Researcher: The target is a tautomerase cis-CaaD-like domain-containing protein from Helotiales, possibly a single domain of it: MPFYHIHHVTSLSSDQRQALAKFITNLHSQTFNTPSLFVNIKFTHISNAEPEDFFVGGKAVGGKNYILANVRGGGDRGAEAFEGLAEKVEDAWDAVVIGTGGRGRGRGKELHACFVFPGLFGRERGMTLPLAGEDGQWLEDNWYHFEEMAKNGDDEFKDLIEEVGKRSELIGK

The starting nanobody, numbered sequentially rather than by an antibody scheme: QVQLVESGGALVQPGGSLRLSCAASGFDIDDGLLRWYRQAPGKEREWVAGMIQGESFTSYEDSVKGRFTISRDDARNTVYLQMNSLKPEDTAVYYCNVLLVDDYWGQGTQVTVSS

Predicted complex (target, then binder):
Amino acid sequence: MPFYHIHHVTSLSSDQRQALAKFITNLHSQTFNTPSLFVNIKFTHISNAEPEDFFVGGKAVGGKNYILANVRGGGDRGAEAFEGLAEKVEDAWDAVVIGTGGRGRGRGKELHACFVFPGLFGRERGMTLPLAGEDGQWLEDNWYHFEEMAKNGDDEFKDLIEEVGKRSELIGK
Amino acid sequence: QVQLVESGGALVQPGGSLRLSCAASGFDIDDGLLRWYRQAPGKEREWVAGMIQGESFTSYEDSVKGRFTISRDDARNTVYLQMNSLKPEDTAVYYCNVLLVDDYWGQGTQVTVSS
Repeated sequence: MPFYHIHHVTSLSSDQRQALAKFITNLHSQTFNTPSLFVNIKFTHISNAEPEDFFVGGKAVGGKNYILANVRGGGDRGAEAFEGLAEKVEDAWDAVVIGTGGRGRGRGKELHACFVFPGLFGRERGMTLPLAGEDGQWLEDNWYHFEEMAKNGDDEFKDLIEEVGKRSELIGK
Repeated sequence: QVQLVESGGALVQPGGSLRLSCAASGFDIDDGLLRWYRQAPGKEREWVAGMIQGESFTSYEDSVKGRFTISRDDARNTVYLQMNSLKPEDTAVYYCNVLLVDDYWGQGTQVTVSS
């Protein structure tokens, strides 16, 4: 965790999806001192929307582009941090998908919404994830396991070990 | 210390060219959303150009498209704005902006296009 689910009716190229995923991964990882391994991003293209598949204000509108972000709540994470996170995600969408630095009026490819939800709990790769703010201790407590996974050829854990080596703030030292 | 410093603003004749530079120190621009804004006297600051993840995702305000080019040099940690075919209406203070974890702004550089 986090988990960013990007629902889109706008067609996105492979390059666009990579650009959004990279920006969001770095944004979240650095904002919350979270290893990049924890950041999950899934794209779901909705290609056959009917008018009644999406309603706004009680009116059928077919389909919209939107993002649902499940993030760990608690710790020092206040509403301003999540508001700032959502705004920066919208800026990235505008740059990558629309090709503009601002106003999306009349352009048709706008991100309708970016909702951020506090996740209570998570498991990934058979491990219980730490609560918000406990990443450093959790990394230390499991470090031997991560090293063994990397030695056994798991590229994700090789990348994790490399990242922690470059970003000493992740472990609080 | 974290800083963005613009340079390259000058007085030029209509039809001329300038290249603005924006040097970042204290952080890497690597994965940031790189933007240029400008503010003419008595007007609101307006977006001019943007770039994310290399040349594939550049964008421009309609009035500068085809004349201005945003670029980057990662080795120098620097963002550029190449401005060609300059017009008097391009006269403004130009600001570099990098959005990453924080929203970084430079202090601006003056571009004046006048006969």

Modeller: Every structure and outcome here is computed, not measured.

Researcher: Does L99E, in CDR3, bind better or worse than the starting design?

Modeller: Better, by prediction, and it becomes the incumbent. Like the leucine, Glu99 lies against target Lys88 and Asp91, while binder Leu100 gains a backbone hydrogen bond to Lys88. An acid may suit that lysine enough to offset repulsion from Asp91, though no salt bridge appears in this model.

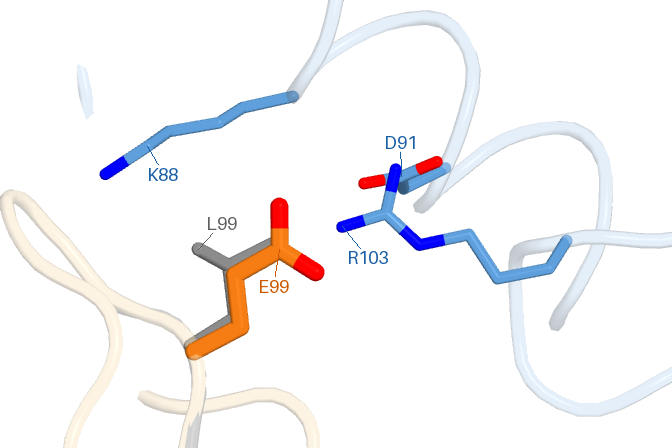
L99E beside target Lys88, Asp91 and Arg103, with the old side chain gray, the new one orange and target residues blue. Here and below, any dashes link polar atoms that lie close in one sampled model; the text follows the consensus of the predictions, so the two can differ.

Researcher: Is E99K predicted to bind more strongly?

Modeller: No, it appears to bind far more weakly. Lys99 forms a salt bridge with target Asp91, and binder Leu33 picks up target Phe23. Those look like gains, but the new positive charge also lies against target Lys88, which may cost more.

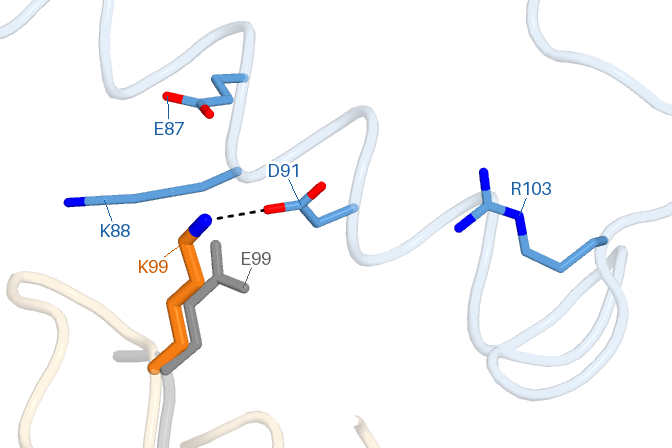
E99K with target Glu87, Lys88, Asp91 and Arg103.

Researcher: Should I52V+E99Q keep, gain or lose binding?

Modeller: It is expected to lose a great deal. In CDR2, Val52 trades target Phe23 for Ala95 and keeps Val96, while binder Leu33 reaches Phe23. Gln99 hydrogen-bonds to target Asp91 but leaves Lys88. Either the shorter hydrophobic side chain or the missing charge could be responsible.

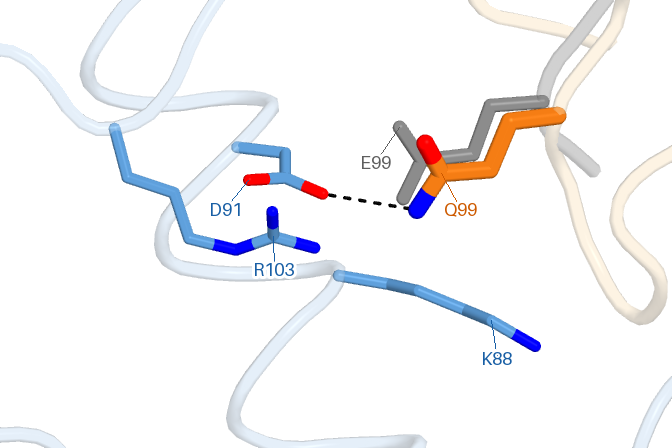
E99Q with target Lys88, Asp91 and Arg103.

Researcher: Which way does affinity move with L33A?

Modeller: Sharply downward in the prediction, which no longer places the nanobody reliably. Leu33, in CDR1, rests against target Asp91 and Ala95 on a helix. Alanine probably leaves a gap where the interface needs hydrophobic bulk.

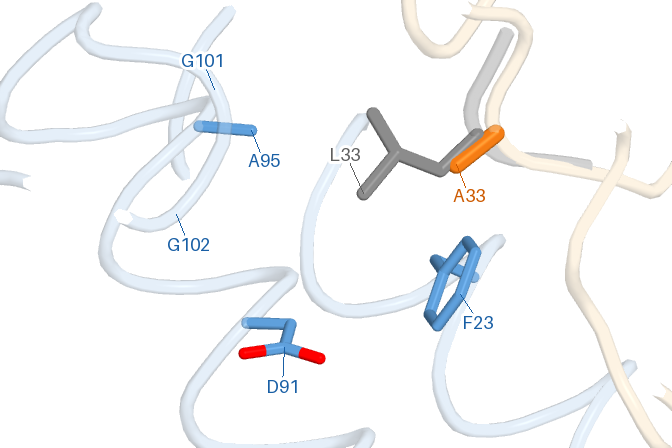
L33A with target Phe23, Asp91 and Ala95.

Researcher: Would L33N+V101D make the complex more or less stable?

Modeller: Much less stable, as modelled, again without a dependable binding arrangement. Besides Leu33, it replaces CDR3's Val101, which touches target Gln30 and Thr31 and makes a backbone hydrogen bond to Lys88. Burying polar groups in place of greasy ones is plausibly costly, but the two substitutions can't be separated.

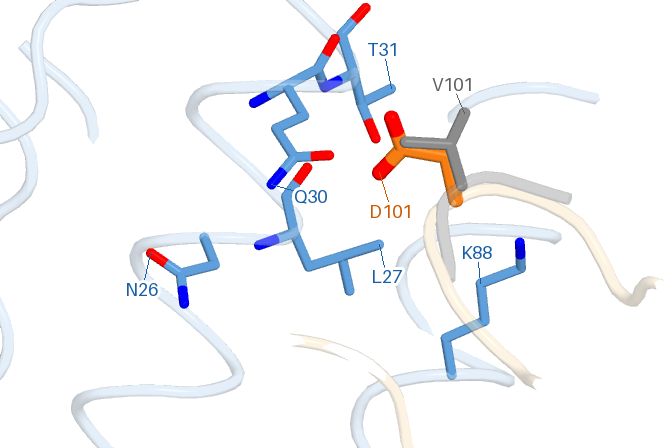
V101D laid onto the incumbent's pose, with target Gln30, Thr31 and Lys88.

Researcher: Summarise the binding consequence of D31S+I52M.

Modeller: Reduced predicted binding. Asp31, in CDR1, hydrogen-bonds to target Asn26 and Gln30, whereas serine merely touches Asn26. Met52 retains target Phe23 and Val96 and adds Ala19. The lost hydrogen bonds may outweigh that extra reach, or flexible methionine may fit less well than isoleucine.

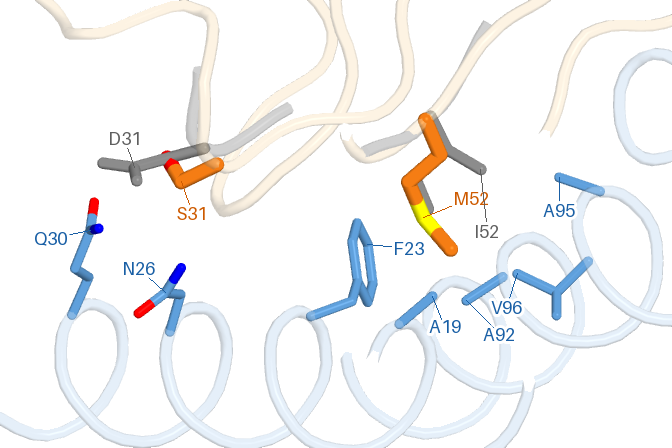
D31S+I52M with target Ala19, Phe23, Asn26, Gln30 and Val96.

Researcher: Suppose I order E99D. Is it better or worse than the incumbent?

Modeller: Worse; predicted binding drops. Asp99 makes a salt bridge with target Lys88, but it stays near the like-charged Asp91 and gives up glutamate's packing against both. I infer that length matters here as well as charge.

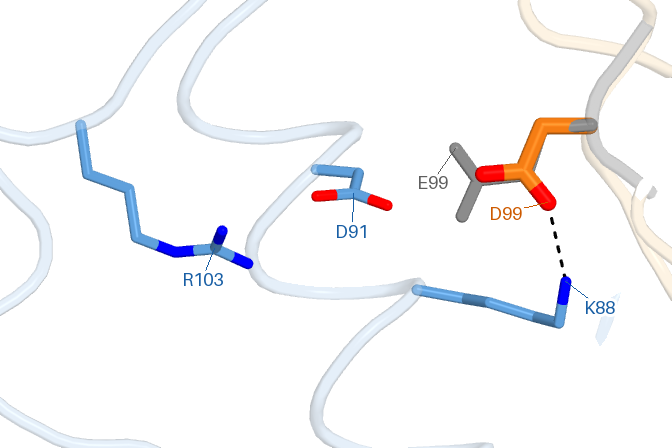
E99D with target Lys88, Asp91 and Arg103.

Researcher: Does R35L+S59R come out as a stronger binder?

Modeller: No, it is predicted to be far weaker, and its placement becomes uncertain. Binder Arg35 and Ser59 hydrogen-bond to the backbone of a target loop, at Gly101 and Gly99 respectively. Leucine's side chain cannot make such a bond, and arginine may be too large for the serine's spot. Either could upset the fit.

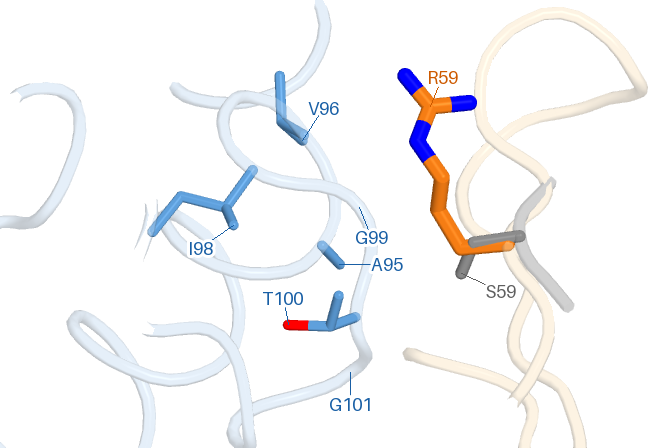
S59R with target Gly99, Thr100 and Gly101.

Researcher: Is R35K+E99R expected to keep, gain or lose binding?

Modeller: It is likely to lose binding. Lys35 exchanges the hydrogen bond to target Gly101 for a salt bridge with Asp91. Arg99 bridges to target Glu87 and Asp91, and binder Leu33 gains Phe23. New salt bridges evidently don't guarantee improvement. As with Lys99, a positive charge sits against target Lys88, though Lys35 may share the cost.

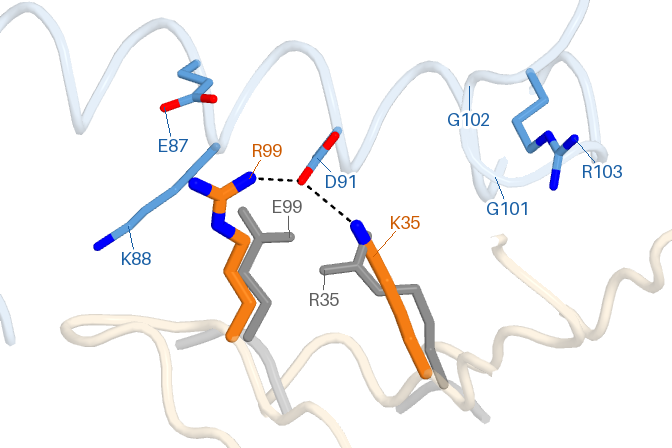
R35K+E99R with target Glu87, Lys88, Asp91 and Gly101.

Researcher: Where does G32S+Q53E take the affinity?

Modeller: Upward, by prediction, so both substitutions enter the incumbent. In CDR2, Glu53 keeps glutamine's contacts with target Ala19 and Lys22 and adds a salt bridge to that lysine. Ser32, like the glycine, only grazes target Phe23, and binder Ile52 gains Ala95. The charge pair is the likeliest explanation, although serine could help by restraining CDR1.

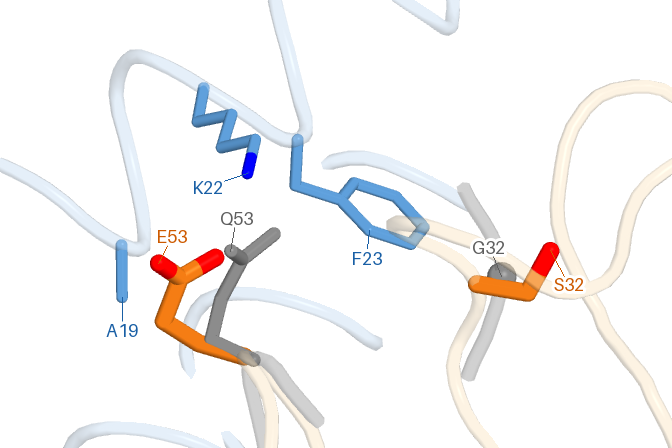
G32S+Q53E with target Ala19, Lys22 and Phe23.

Researcher: With V101D+D103H, is the complex more or less stable?

Modeller: Far less stable in the prediction, with no trustworthy docking. Binder Asp103 only brushes target Lys88, whereas Val101 sits against Gln30 and Thr31. Both variants containing V101D fare this way, which suggests that the site prefers a nonpolar side chain, but neither tests it alone.

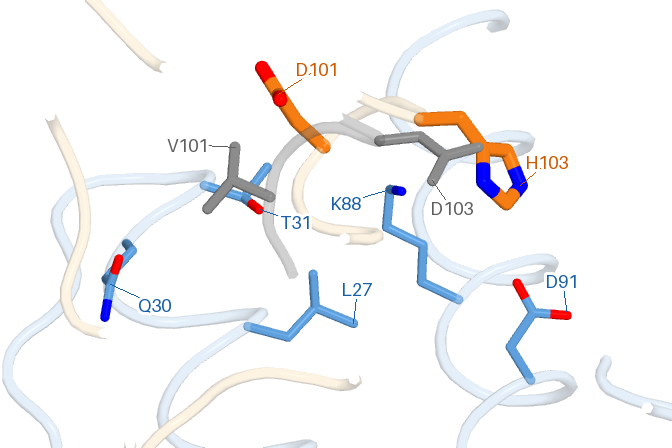
V101D+D103H laid onto the incumbent's pose, with target Gln30, Thr31 and Lys88.

Researcher: What does L33M+G50S mean for binding?

Modeller: A predicted reduction. Met33 keeps target Asp91 and Ala95 and gains Phe23 and Ala92, but lets go of Thr100. In CDR2, Gly50's backbone hydrogen bond to target Thr100 disappears, and serine just skims Gly101. Binder Ile52 also loses target Ala95, and Leu100 loses Asn26. Perhaps one or both substitutions nudge the surfaces out of register.

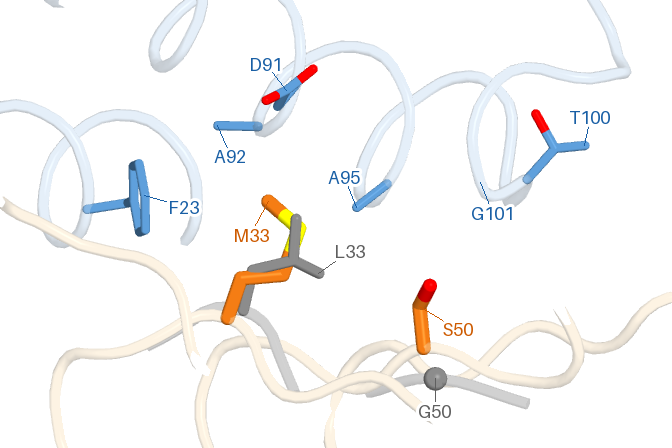
L33M+G50S with target Phe23, Asp91, Ala95, Thr100 and Gly101.

Researcher: Is E99V a better or worse binder than the incumbent?

Modeller: Worse, according to the model. In the present incumbent, Glu99 has a salt bridge with target Lys88. Valine still touches that lysine but loses the bridge and the packing against Asp91. Binder Arg35 now pairs with Asp91, apparently too little compensation.

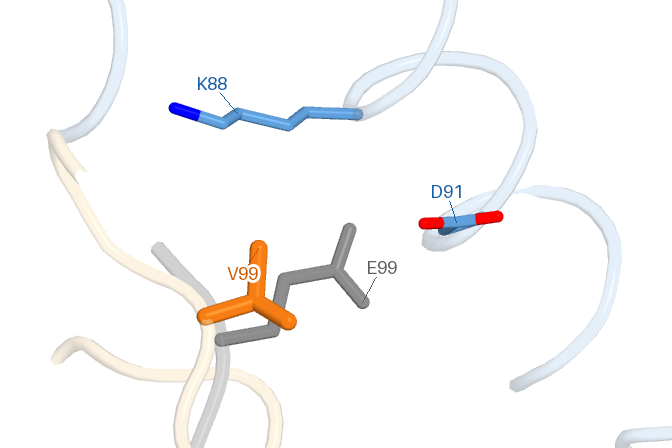
E99V with target Lys88 and Asp91.

Researcher: Is R35K by itself predicted to strengthen binding?

Modeller: No, it appears to weaken it. Arg35 leans on target Thr100 in the incumbent, while lysine finds no lasting partner, and binder Ile52 loses target Ala95. Since the charge is unchanged, arginine's reach or its broad guanidinium group probably matters.

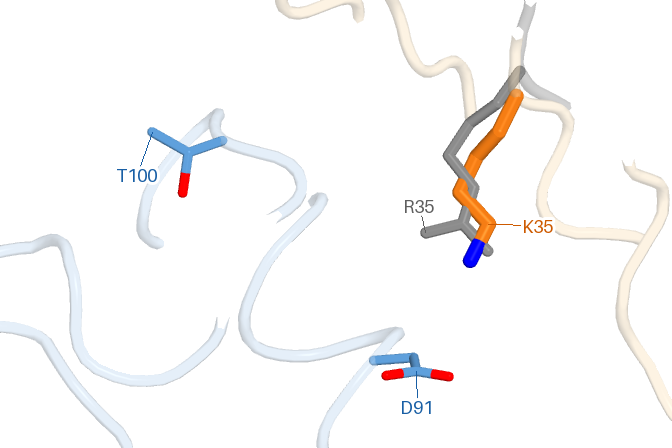
R35K with target Asp91 and Thr100.

Researcher: Does D31Y+I52V keep, gain or lose binding?

Modeller: It is predicted to lose binding. Tyr31 lies against target Lys22 and Asn26 without aspartate's hydrogen bond to Asn26. Val52 holds only target Val96, dropping Phe23 and Ala95. Binder Asp30 gains a backbone hydrogen bond to Asn26 and Leu33 reaches Ala92, but these seemingly don't cover the losses. The cost could come from either substitution.

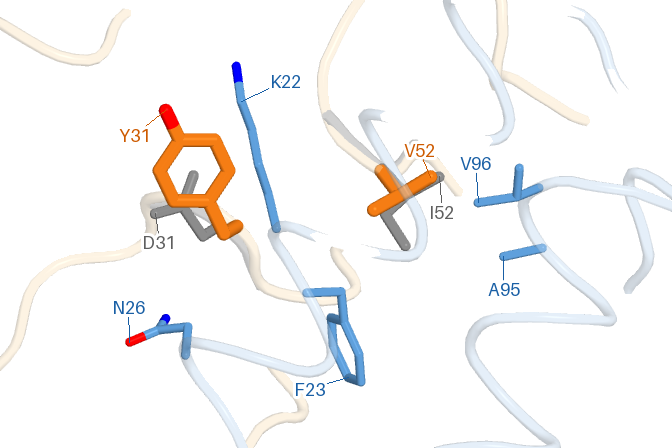
D31Y+I52V with target Lys22, Phe23, Asn26, Ala95 and Val96.

Researcher: In which direction does E53Q+E99L move affinity?

Modeller: Downward, as computed. Restoring these starting residues removes the salt bridges to target Lys22 and Lys88. Gln53 still touches Lys22 but leaves Ala19, and Leu99 packs against Lys88 and Asp91. Binder Arg35 pairs with Asp91, while Ile52 loses Ala95. The result supports the two glutamates together, without weighing each.

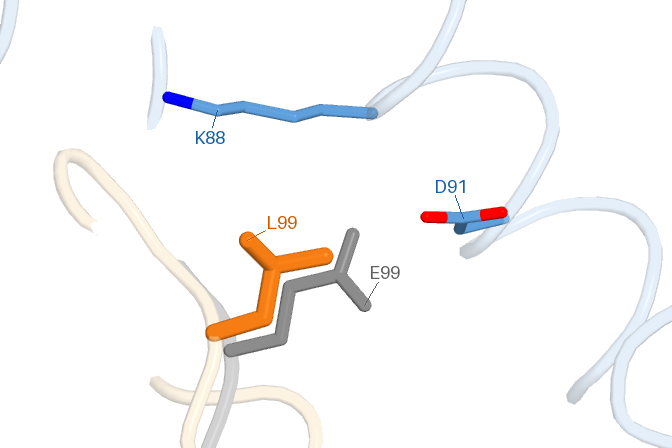
E99L with target Lys88 and Asp91.

Researcher: If S56K+D102N goes in, is the complex more or less stable?

Modeller: More stable by prediction, and it becomes the incumbent. Ser56, in CDR2, has no consistent target partner, whereas lysine reaches target Asp15 and forms a salt bridge. Asn102, like the aspartate, hardly meets target Lys88, and binder Arg35 pairs with Asp91. Lys56 offers the clearest explanation, though removing a negative charge from CDR3 may contribute.

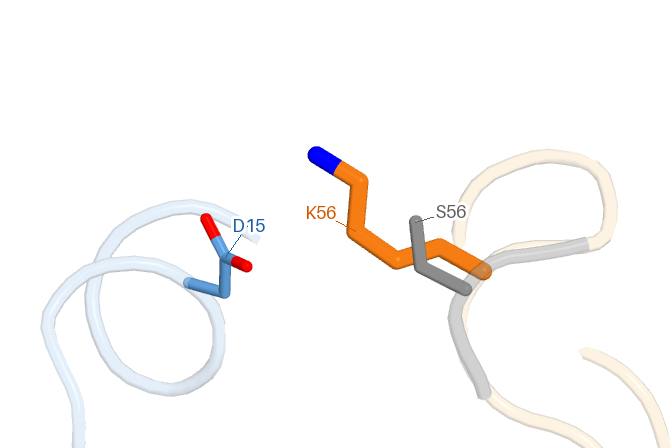
S56K with target Asp15.

Researcher: Which design is best overall?

Modeller: That one, carrying G32S+Q53E+S56K+L99E+D102N. It is predicted to bind far better than the start, with a confidently modelled interface.

Its sequence is: QVQLVESGGALVQPGGSLRLSCAASGFDIDDSLLRWYRQAPGKEREWVAGMIEGEKFTSYEDSVKGRFTISRDDARNTVYLQMNSLKPEDTAVYYCNVELVNDYWGQGTQVTVSS

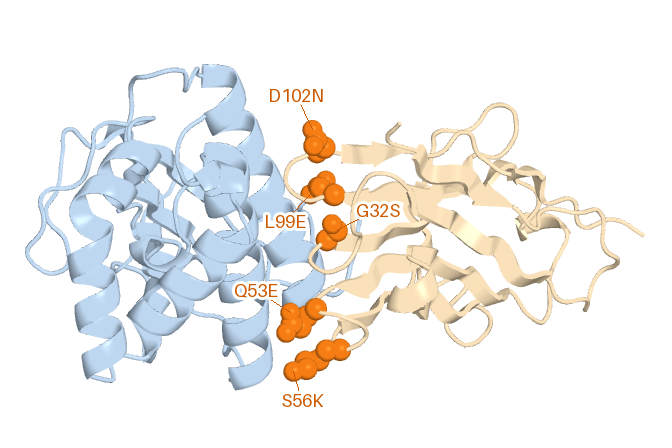
The final complex, with the target pale blue, the binder pale orange and side chains that differ from the start as orange spheres.

Researcher: So what does this target want from a binder?

Modeller: The predictions favor hydrophobic side chains against its helices, with matched charges around them. Binder Leu33 and Ile52 share target Phe23, and Ile52 extends over Ala92, Ala95 and Val96. Binder Leu100 covers target Phe23, Asn26 and Leu27, Val101 meets Gln30 and Thr31, and both hydrogen-bond through their backbones to Lys88. Binder Phe57 against target Ala19 and Val96, and Trp47 against Thr100 and Gly101, complete the surface, though neither is varied here.

Among polar positions, they favor binder Glu99 beside target Lys88, Glu53 opposite Lys22, Lys56 opposite Asp15, Arg35 near Asp91, and Asp31 hydrogen-bonding to Asn26. Small residues at binder positions 50 and 59 seem to suit the target's glycine-rich loop. The evidence is firmest for Leu33, Arg35 and Glu99, where single substitutions isolate the effect.

They disfavor shrinking Leu33, swapping Arg35 for lysine, and making position 99 positive, neutral or shorter. From paired substitutions only, they also caution against replacing Ile52 or putting an acid at binder position 101. A salt bridge seems most useful when it adds to existing packing and suits the neighbouring charges too.